Interviewer: The target is a phage tail assembly protein from Streptomycetaceae, possibly just one domain: MAKLNVADLRSEAATRYAALELETEDGRTIVLRNLLRLDDAARKTAQALLGAFAKKASGKGGKGKESTDDLAELDAQERAITDFLLLVADDTEALRDLLADFDLALKMALVEHWTEATQPGEAQRSAS

The starting design is a 72-residue minibinder: MSKEELRRLIRAAYRWADALDEYIDELARILEEDGGSDVDPETVKEIIEILEFLKDVISNMIKRVEERARRQ

Computed backbone of the complex, before any changes:
Amino acid sequence: MAKLNVADLRSEAATRYAALELETEDGRTIVLRNLLRLDDAARKTAQALLGAFAKKASGKGGKGKESTDDLAELDAQERAITDFLLLVADDTEALRDLLADFDLALKMALVEHWTEATQPGEAQRSAS
Amino acid sequence: MSKEELRRLIRAAYRWADALDEYIDELARILEEDGGSDVDPETVKEIIEILEFLKDVISNMIKRVEERARRQ
Repeated sequence: MAKLNVADLRSEAATRYAALELETEDGRTIVLRNLLRLDDAARKTAQALLGAFAKKASGKGGKGKESTDDLAELDAQERAITDFLLLVADDTEALRDLLADFDLALKMALVEHWTEATQPGEAQRSAS
Repeated sequence: MSKEELRRLIRAAYRWADALDEYIDELARILEEDGGSDVDPETVKEIIEILEFLKDVISNMIKRVEERARRQ
């Protein structure tokens, strides 16, 4: 019979399933989860969200659009980034409040840090 | 939006795309090395697809920002 120690399980999660922890200015912590920690329904929601955006953007444009179409497209991309961050967050409302003051550049910096923090390369190197 | 702001967005987008490429490469290595003892291969494939969609968001954003910068 095999036994699983909860501390060992937590150590395995910390090594491969790392998350990004955001500390807000008022001292709260928001966790942006690793994709491996999402349940199957949440991952499918992410696929649907981002897939719909990718399909819409891949050359399916409206007819005869003005220069404001570029700004509308950037807003849609910002919304896709925001919706994705909200999906991976443990506290959606706290994150929504935080992101309300973020411009696109800051949202991109956040998602870049999330990407770097959750990739499995750190776990591979330490497992050598 | 100024040309300087557009250029900063483009540089940030390229940094994020590079990070996503590294993420996908690491996951692909996991699929090649392991038959799935540590992580479910189907879950890894789903995650790769999600990251590929994020790259599509970046690619479209770079395209729009670059086109706008050229018109200015």

Where do they meet?

Designer: Binder helix 1 runs along target residues L104 to P120. Helix 2 crosses the target's hydrophobic L35, L50 and F84, and its polar R43, Q47 and Q77. All structures and binding effects here come from computation, not experiment.

Interviewer: The first trial changes the binder's E to I at position 22 and N to D at position 60. What happens?

Designer: The pair is predicted to boost binding and becomes the current lead. On helix 1, residue 22 only grazes target Q119 either way. On helix 2, D60 trades a backbone hydrogen bond with target Q77 for a side-chain one and reaches target F53. That may help, but neither substitution is isolated.

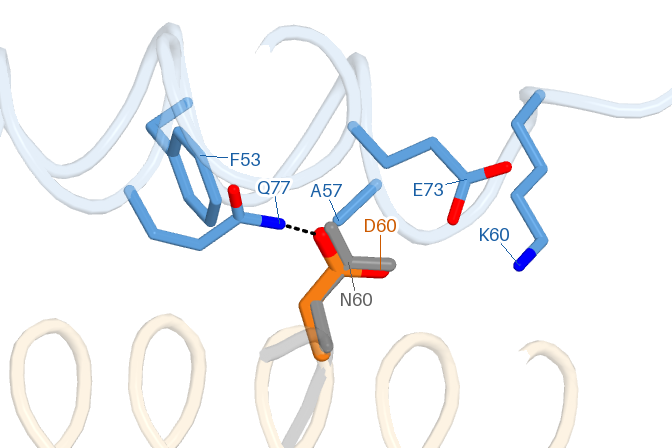
N to D at position 60 near target F53, A57 and Q77, with the old side chain gray, the new orange and target residues blue. Throughout, dashed lines are the polar contacts of just the one model drawn; the discussion ignores those that don't recur across predictions.

Interviewer: What about E to M at position 33 and E to G at position 46?

Designer: Predicted affinity is lower. Residue 33 loses a faint touch on target R16. On helix 2, G46 gives up salt bridges to target R43 and K44, leaving a backbone hydrogen bond to Q47. Glycine's flexibility may also loosen the helix.

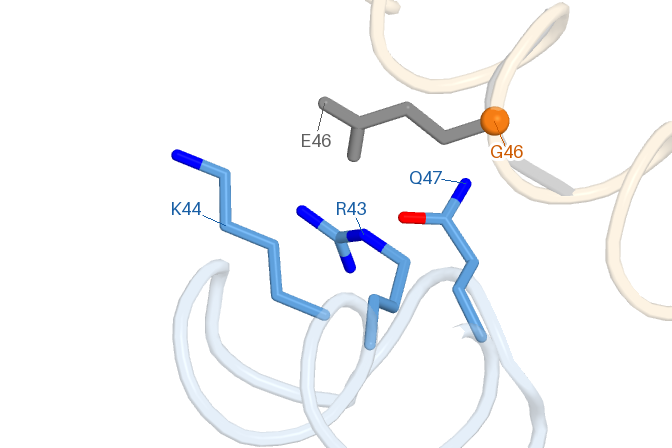
E to G at position 46, with target R43, K44 and Q47.

Interviewer: And E to D at position 46, with R to E at position 64?

Designer: Predicted binding holds steady, so the lead stays. The shorter D46 keeps the bridge to target K44, loses R43 and hydrogen-bonds to Q47. E64 puts negative charge beside target E73, with no evident net cost.

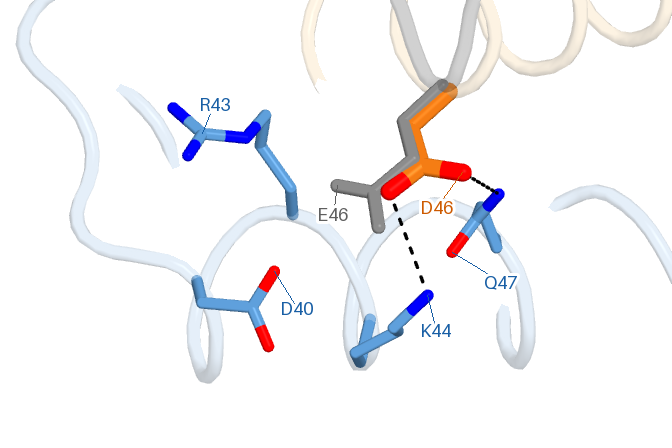
E to D at position 46, with target D40, R43, K44 and Q47.

Interviewer: Next is I to R at position 30 and R to Q at position 71.

Designer: That underperforms in silico. R30 still meets target P120 but leaves R16, perhaps pushed off by like charge. At the end of helix 2, neutral Q71 forfeits a salt bridge to target E73. Either loss could matter.

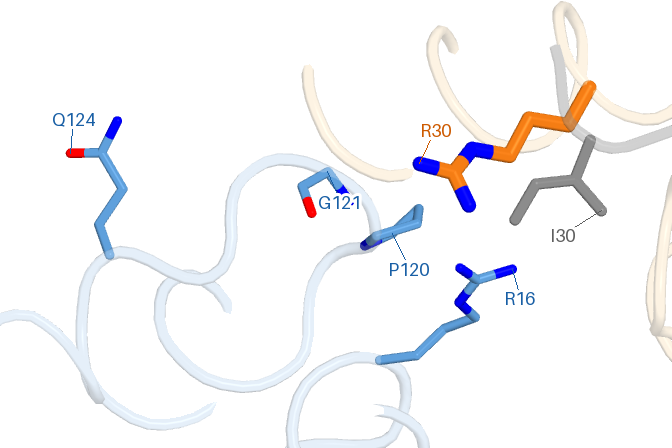
I to R at position 30, with target R16 and P120.

Interviewer: How about F to L at position 53 and R to T at position 64?

Designer: This outperforms the current lead in silico and replaces it. The smaller L53 stays against target Q47 and L50 but lets go of G51 and A54. Where R64 merely rested on target E73, T64 hydrogen-bonds to E73 and Q77 and touches D70 and L74. Its compact hydroxyl side chain plausibly suits this polar patch, though the substitutions share the credit.

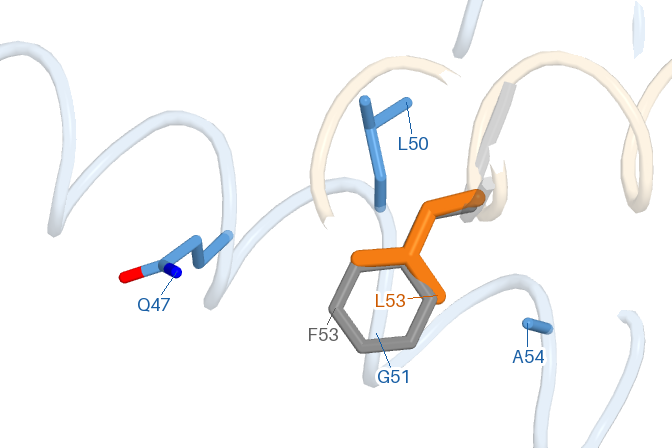
F to L at position 53, with target Q47, L50, G51 and A54.

Interviewer: Then R to E at position 29 and I to K at position 47?

Designer: The design is far less likely to bind, by the model. Residue 29 loses only a marginal contact with target E122. I47 nestled against target L35, L36 and R43. K47 keeps these neighbours and hydrogen-bonds to the L35 backbone, but its positive charge among leucines and beside an arginine is the likelier problem.

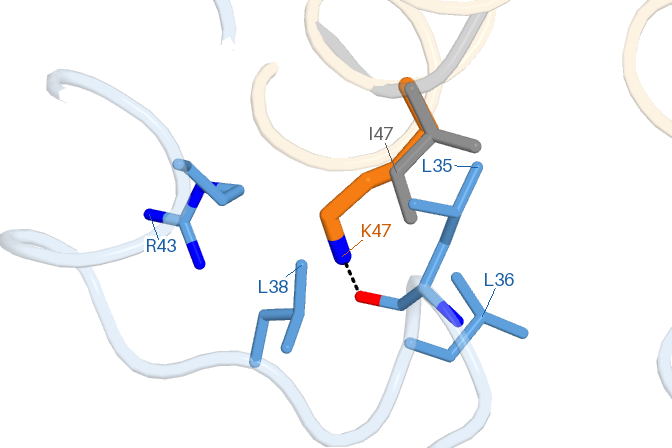
I to K at position 47, with target L35, L36 and R43.

Interviewer: What of I to Q at position 22 and E to R at position 26?

Designer: Predicted affinity barely moves. Both new side chains hydrogen-bond to target Q119, and R26 also bonds to the P120 backbone while leaving E122. Such bonds on a loop may merely replace bonds to water.

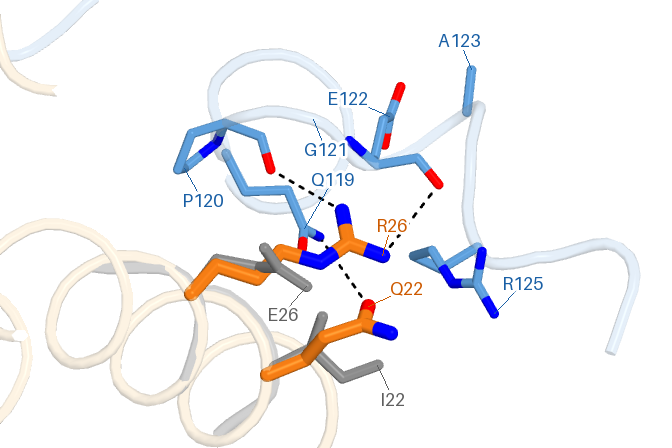
I to Q at position 22 and E to R at position 26, with target Q119, P120 and E122.

Interviewer: Now E to W at position 46 and L to S at position 53?

Designer: Together they are predicted to diminish binding sharply. Bulky W46 lies against target R43 and Q47 without salt bridges. Small, polar S53 abandons target Q47 and L50, touching F53 instead. Binder I50 also loses target R43 and Q47, suggesting disruption along this stretch.

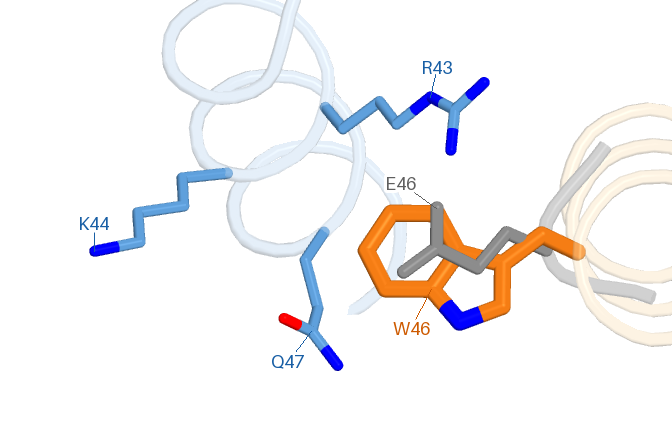
E to W at position 46, with target R43, K44 and Q47.

Interviewer: And E to Q at position 26, with D to E at position 60?

Designer: They tie with the current lead in silico. Q26 still touches target P120 and E122. E60 retains target F53 and the backbone hydrogen bond to Q77, adding A57. These conservative substitutions leave the contacts largely intact.

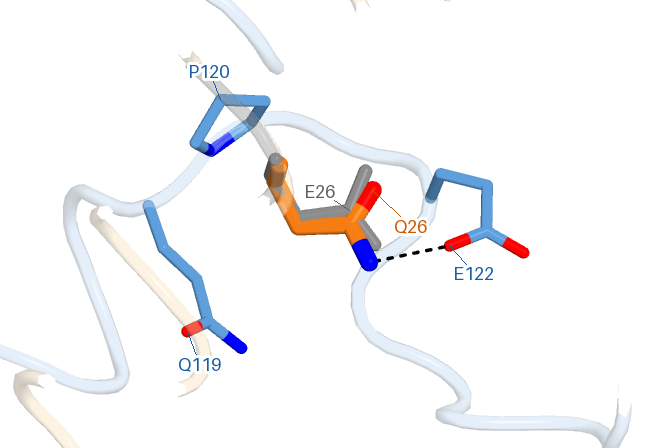
E to Q at position 26, with target Q119, P120 and E122.

Interviewer: What follows from L to M at position 27 and L to K at position 54?

Designer: Predicted affinity is much lower. M27 keeps target P120 and adds L36. But L54 sat against target L50 and F84, whereas K54 only skims L50 and Q77, and binder I50 loses F84 too. This hydrophobic patch probably accommodates a charge poorly.

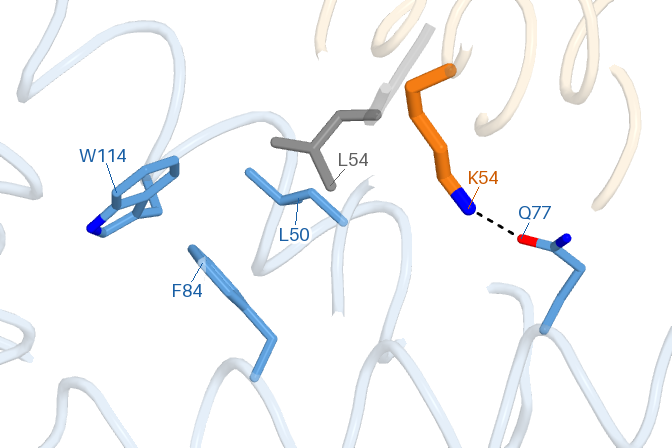
L to K at position 54, with target L50, Q77 and F84.

Interviewer: Consider L to F at position 9 and E to K at position 67.

Designer: That underperforms heavily in silico. Early in helix 1, F9 keeps target L104 but exchanges A105 for M108. K67 turns a repulsion with target D70 into a salt bridge. The ring may be too bulky, but the contacts don't explain so large a drop.

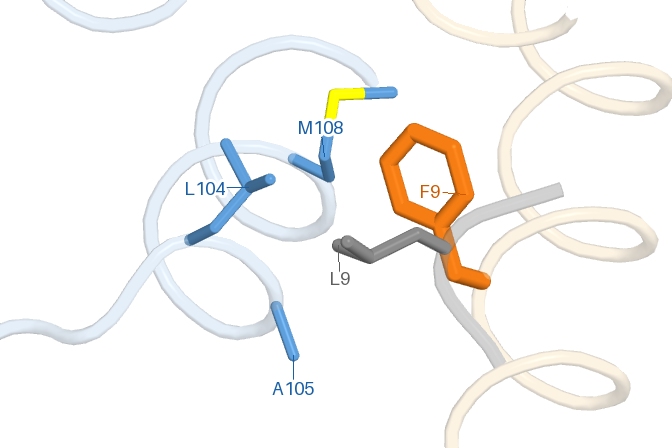
L to F at position 9, with target L104, A105 and M108.

Interviewer: What about L to V at position 20 and E to R at position 26?

Designer: The model finds binding about equally likely. The shorter V20 hardly reaches target T115, which leucine contacted, while R26 gains a salt bridge to target E122. The effects may cancel, or both may be small.

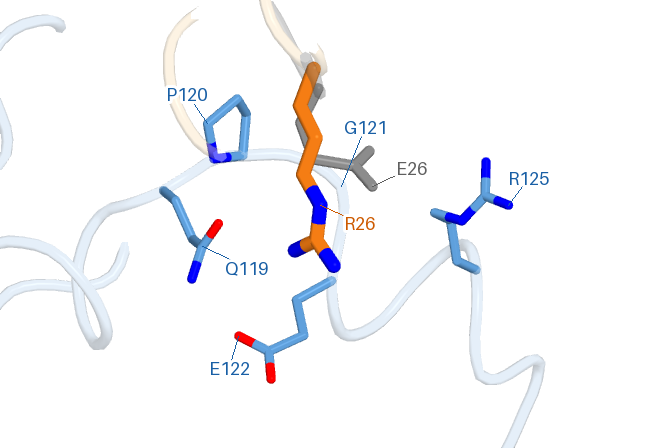
E to R at position 26, with target P120 and E122.

Interviewer: And E to P at position 26, with R to K at position 29?

Designer: These are predicted to diminish binding. Both residues lose touch with target E122, though P26 keeps P120. Proline may distort helix 1, which would fit binder I30 leaving target P120 and binder Y23 losing a hydrogen bond to target T118.

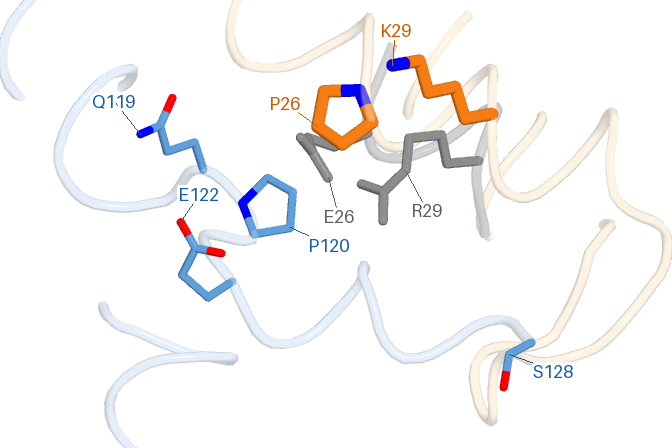
E to P at position 26 and R to K at position 29, with target P120 and E122.

Interviewer: How do M to T at position 61 and R to G at position 71 fare?

Designer: Binding becomes less likely, by the model. Methionine spanned target Q77, L104 and M108. The shorter T61 hydrogen-bonds to Q77 and keeps M108 but misses L104. G71 drops a salt bridge to target D70. Either could be responsible.

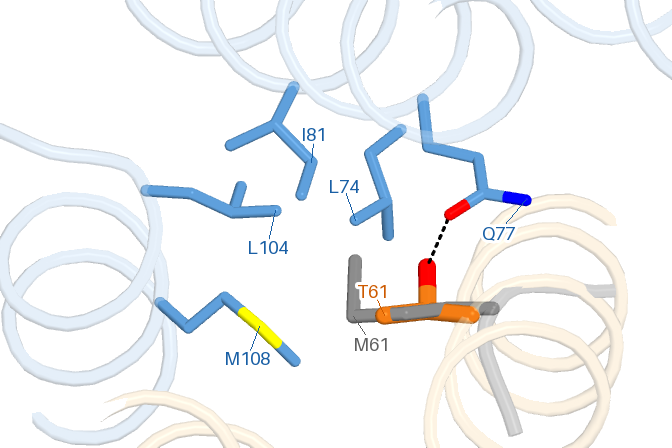
M to T at position 61, with target Q77, L104 and M108.

Interviewer: And Y to Q at position 23, with R to M at position 68?

Designer: Predicted binding is essentially unchanged. Q23 loses tyrosine's hydrogen bonds to target T118 but bonds to T115 and Q119, perhaps compensating. M68 stays on target D70 and swaps L71 for L74.

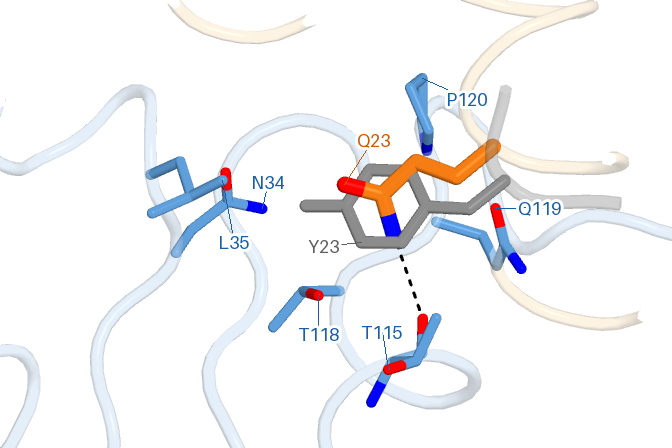
Y to Q at position 23, with target T115, T118, Q119 and P120.

Interviewer: What about D to G at position 38 and E to D at position 46?

Designer: Again the result is level in silico. In the binder's loop, residue 38 loses faint contacts with target R16 and Y17. D46 now makes only a backbone hydrogen bond to target Q47, so the salt bridges to R43 and K44 seem dispensable.

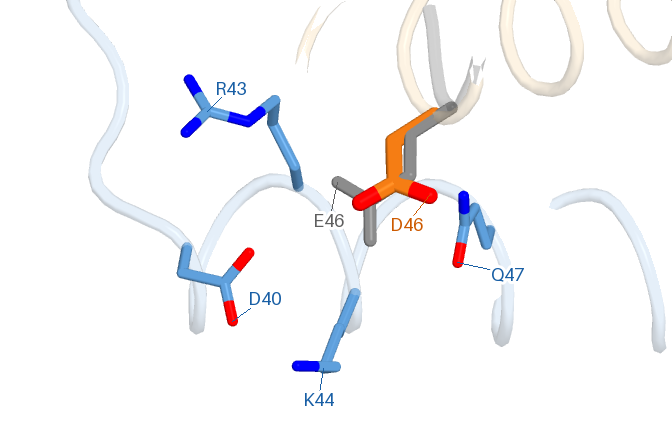
E to D at position 46, with target R43, K44 and Q47.

Interviewer: Which design is best overall?

Designer: The lead from the fifth trial, carrying I22, L53, D60 and T64. Its predicted affinity is much higher than the starting design's, and its interface is confidently modelled.

Its sequence is: MSKEELRRLIRAAYRWADALDIYIDELARILEEDGGSDVDPETVKEIIEILELLKDVISDMIKTVEERARRQ

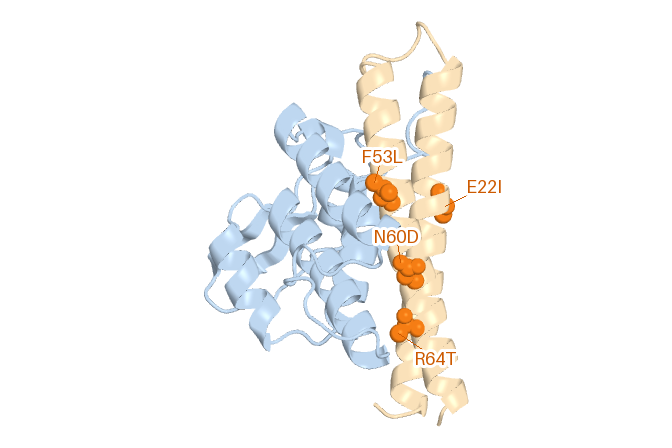
The final complex, with the target pale blue, the binder pale orange and side chains that differ from the start as orange spheres.

Interviewer: So what does this target want from a binder?

Designer: With substitutions always paired, single positions remain inferences. On helix 2, the predictions favor hydrophobic binder residues I47, I50, L53 and L54 over target L35, L50 and F84, and a long M61 reaching target L104 and M108. They also favor an acid at binder position 46, polar D60 and T64 by target Q77, and R71 near target D70.

On helix 1, they favor keeping L9 against target L104 and I30 against target P120. Binder W16, never varied, lies across target I81, M108, V111 and T115, while binder positions 22, 23 and 26 tolerate several polar side chains.

The predictions argue against lysine at 47 or 54 and proline in helix 1, and more tentatively against bulky rings at 9 or 46 and serine at 53. An added salt bridge or hydrogen bond does not guarantee better predicted binding.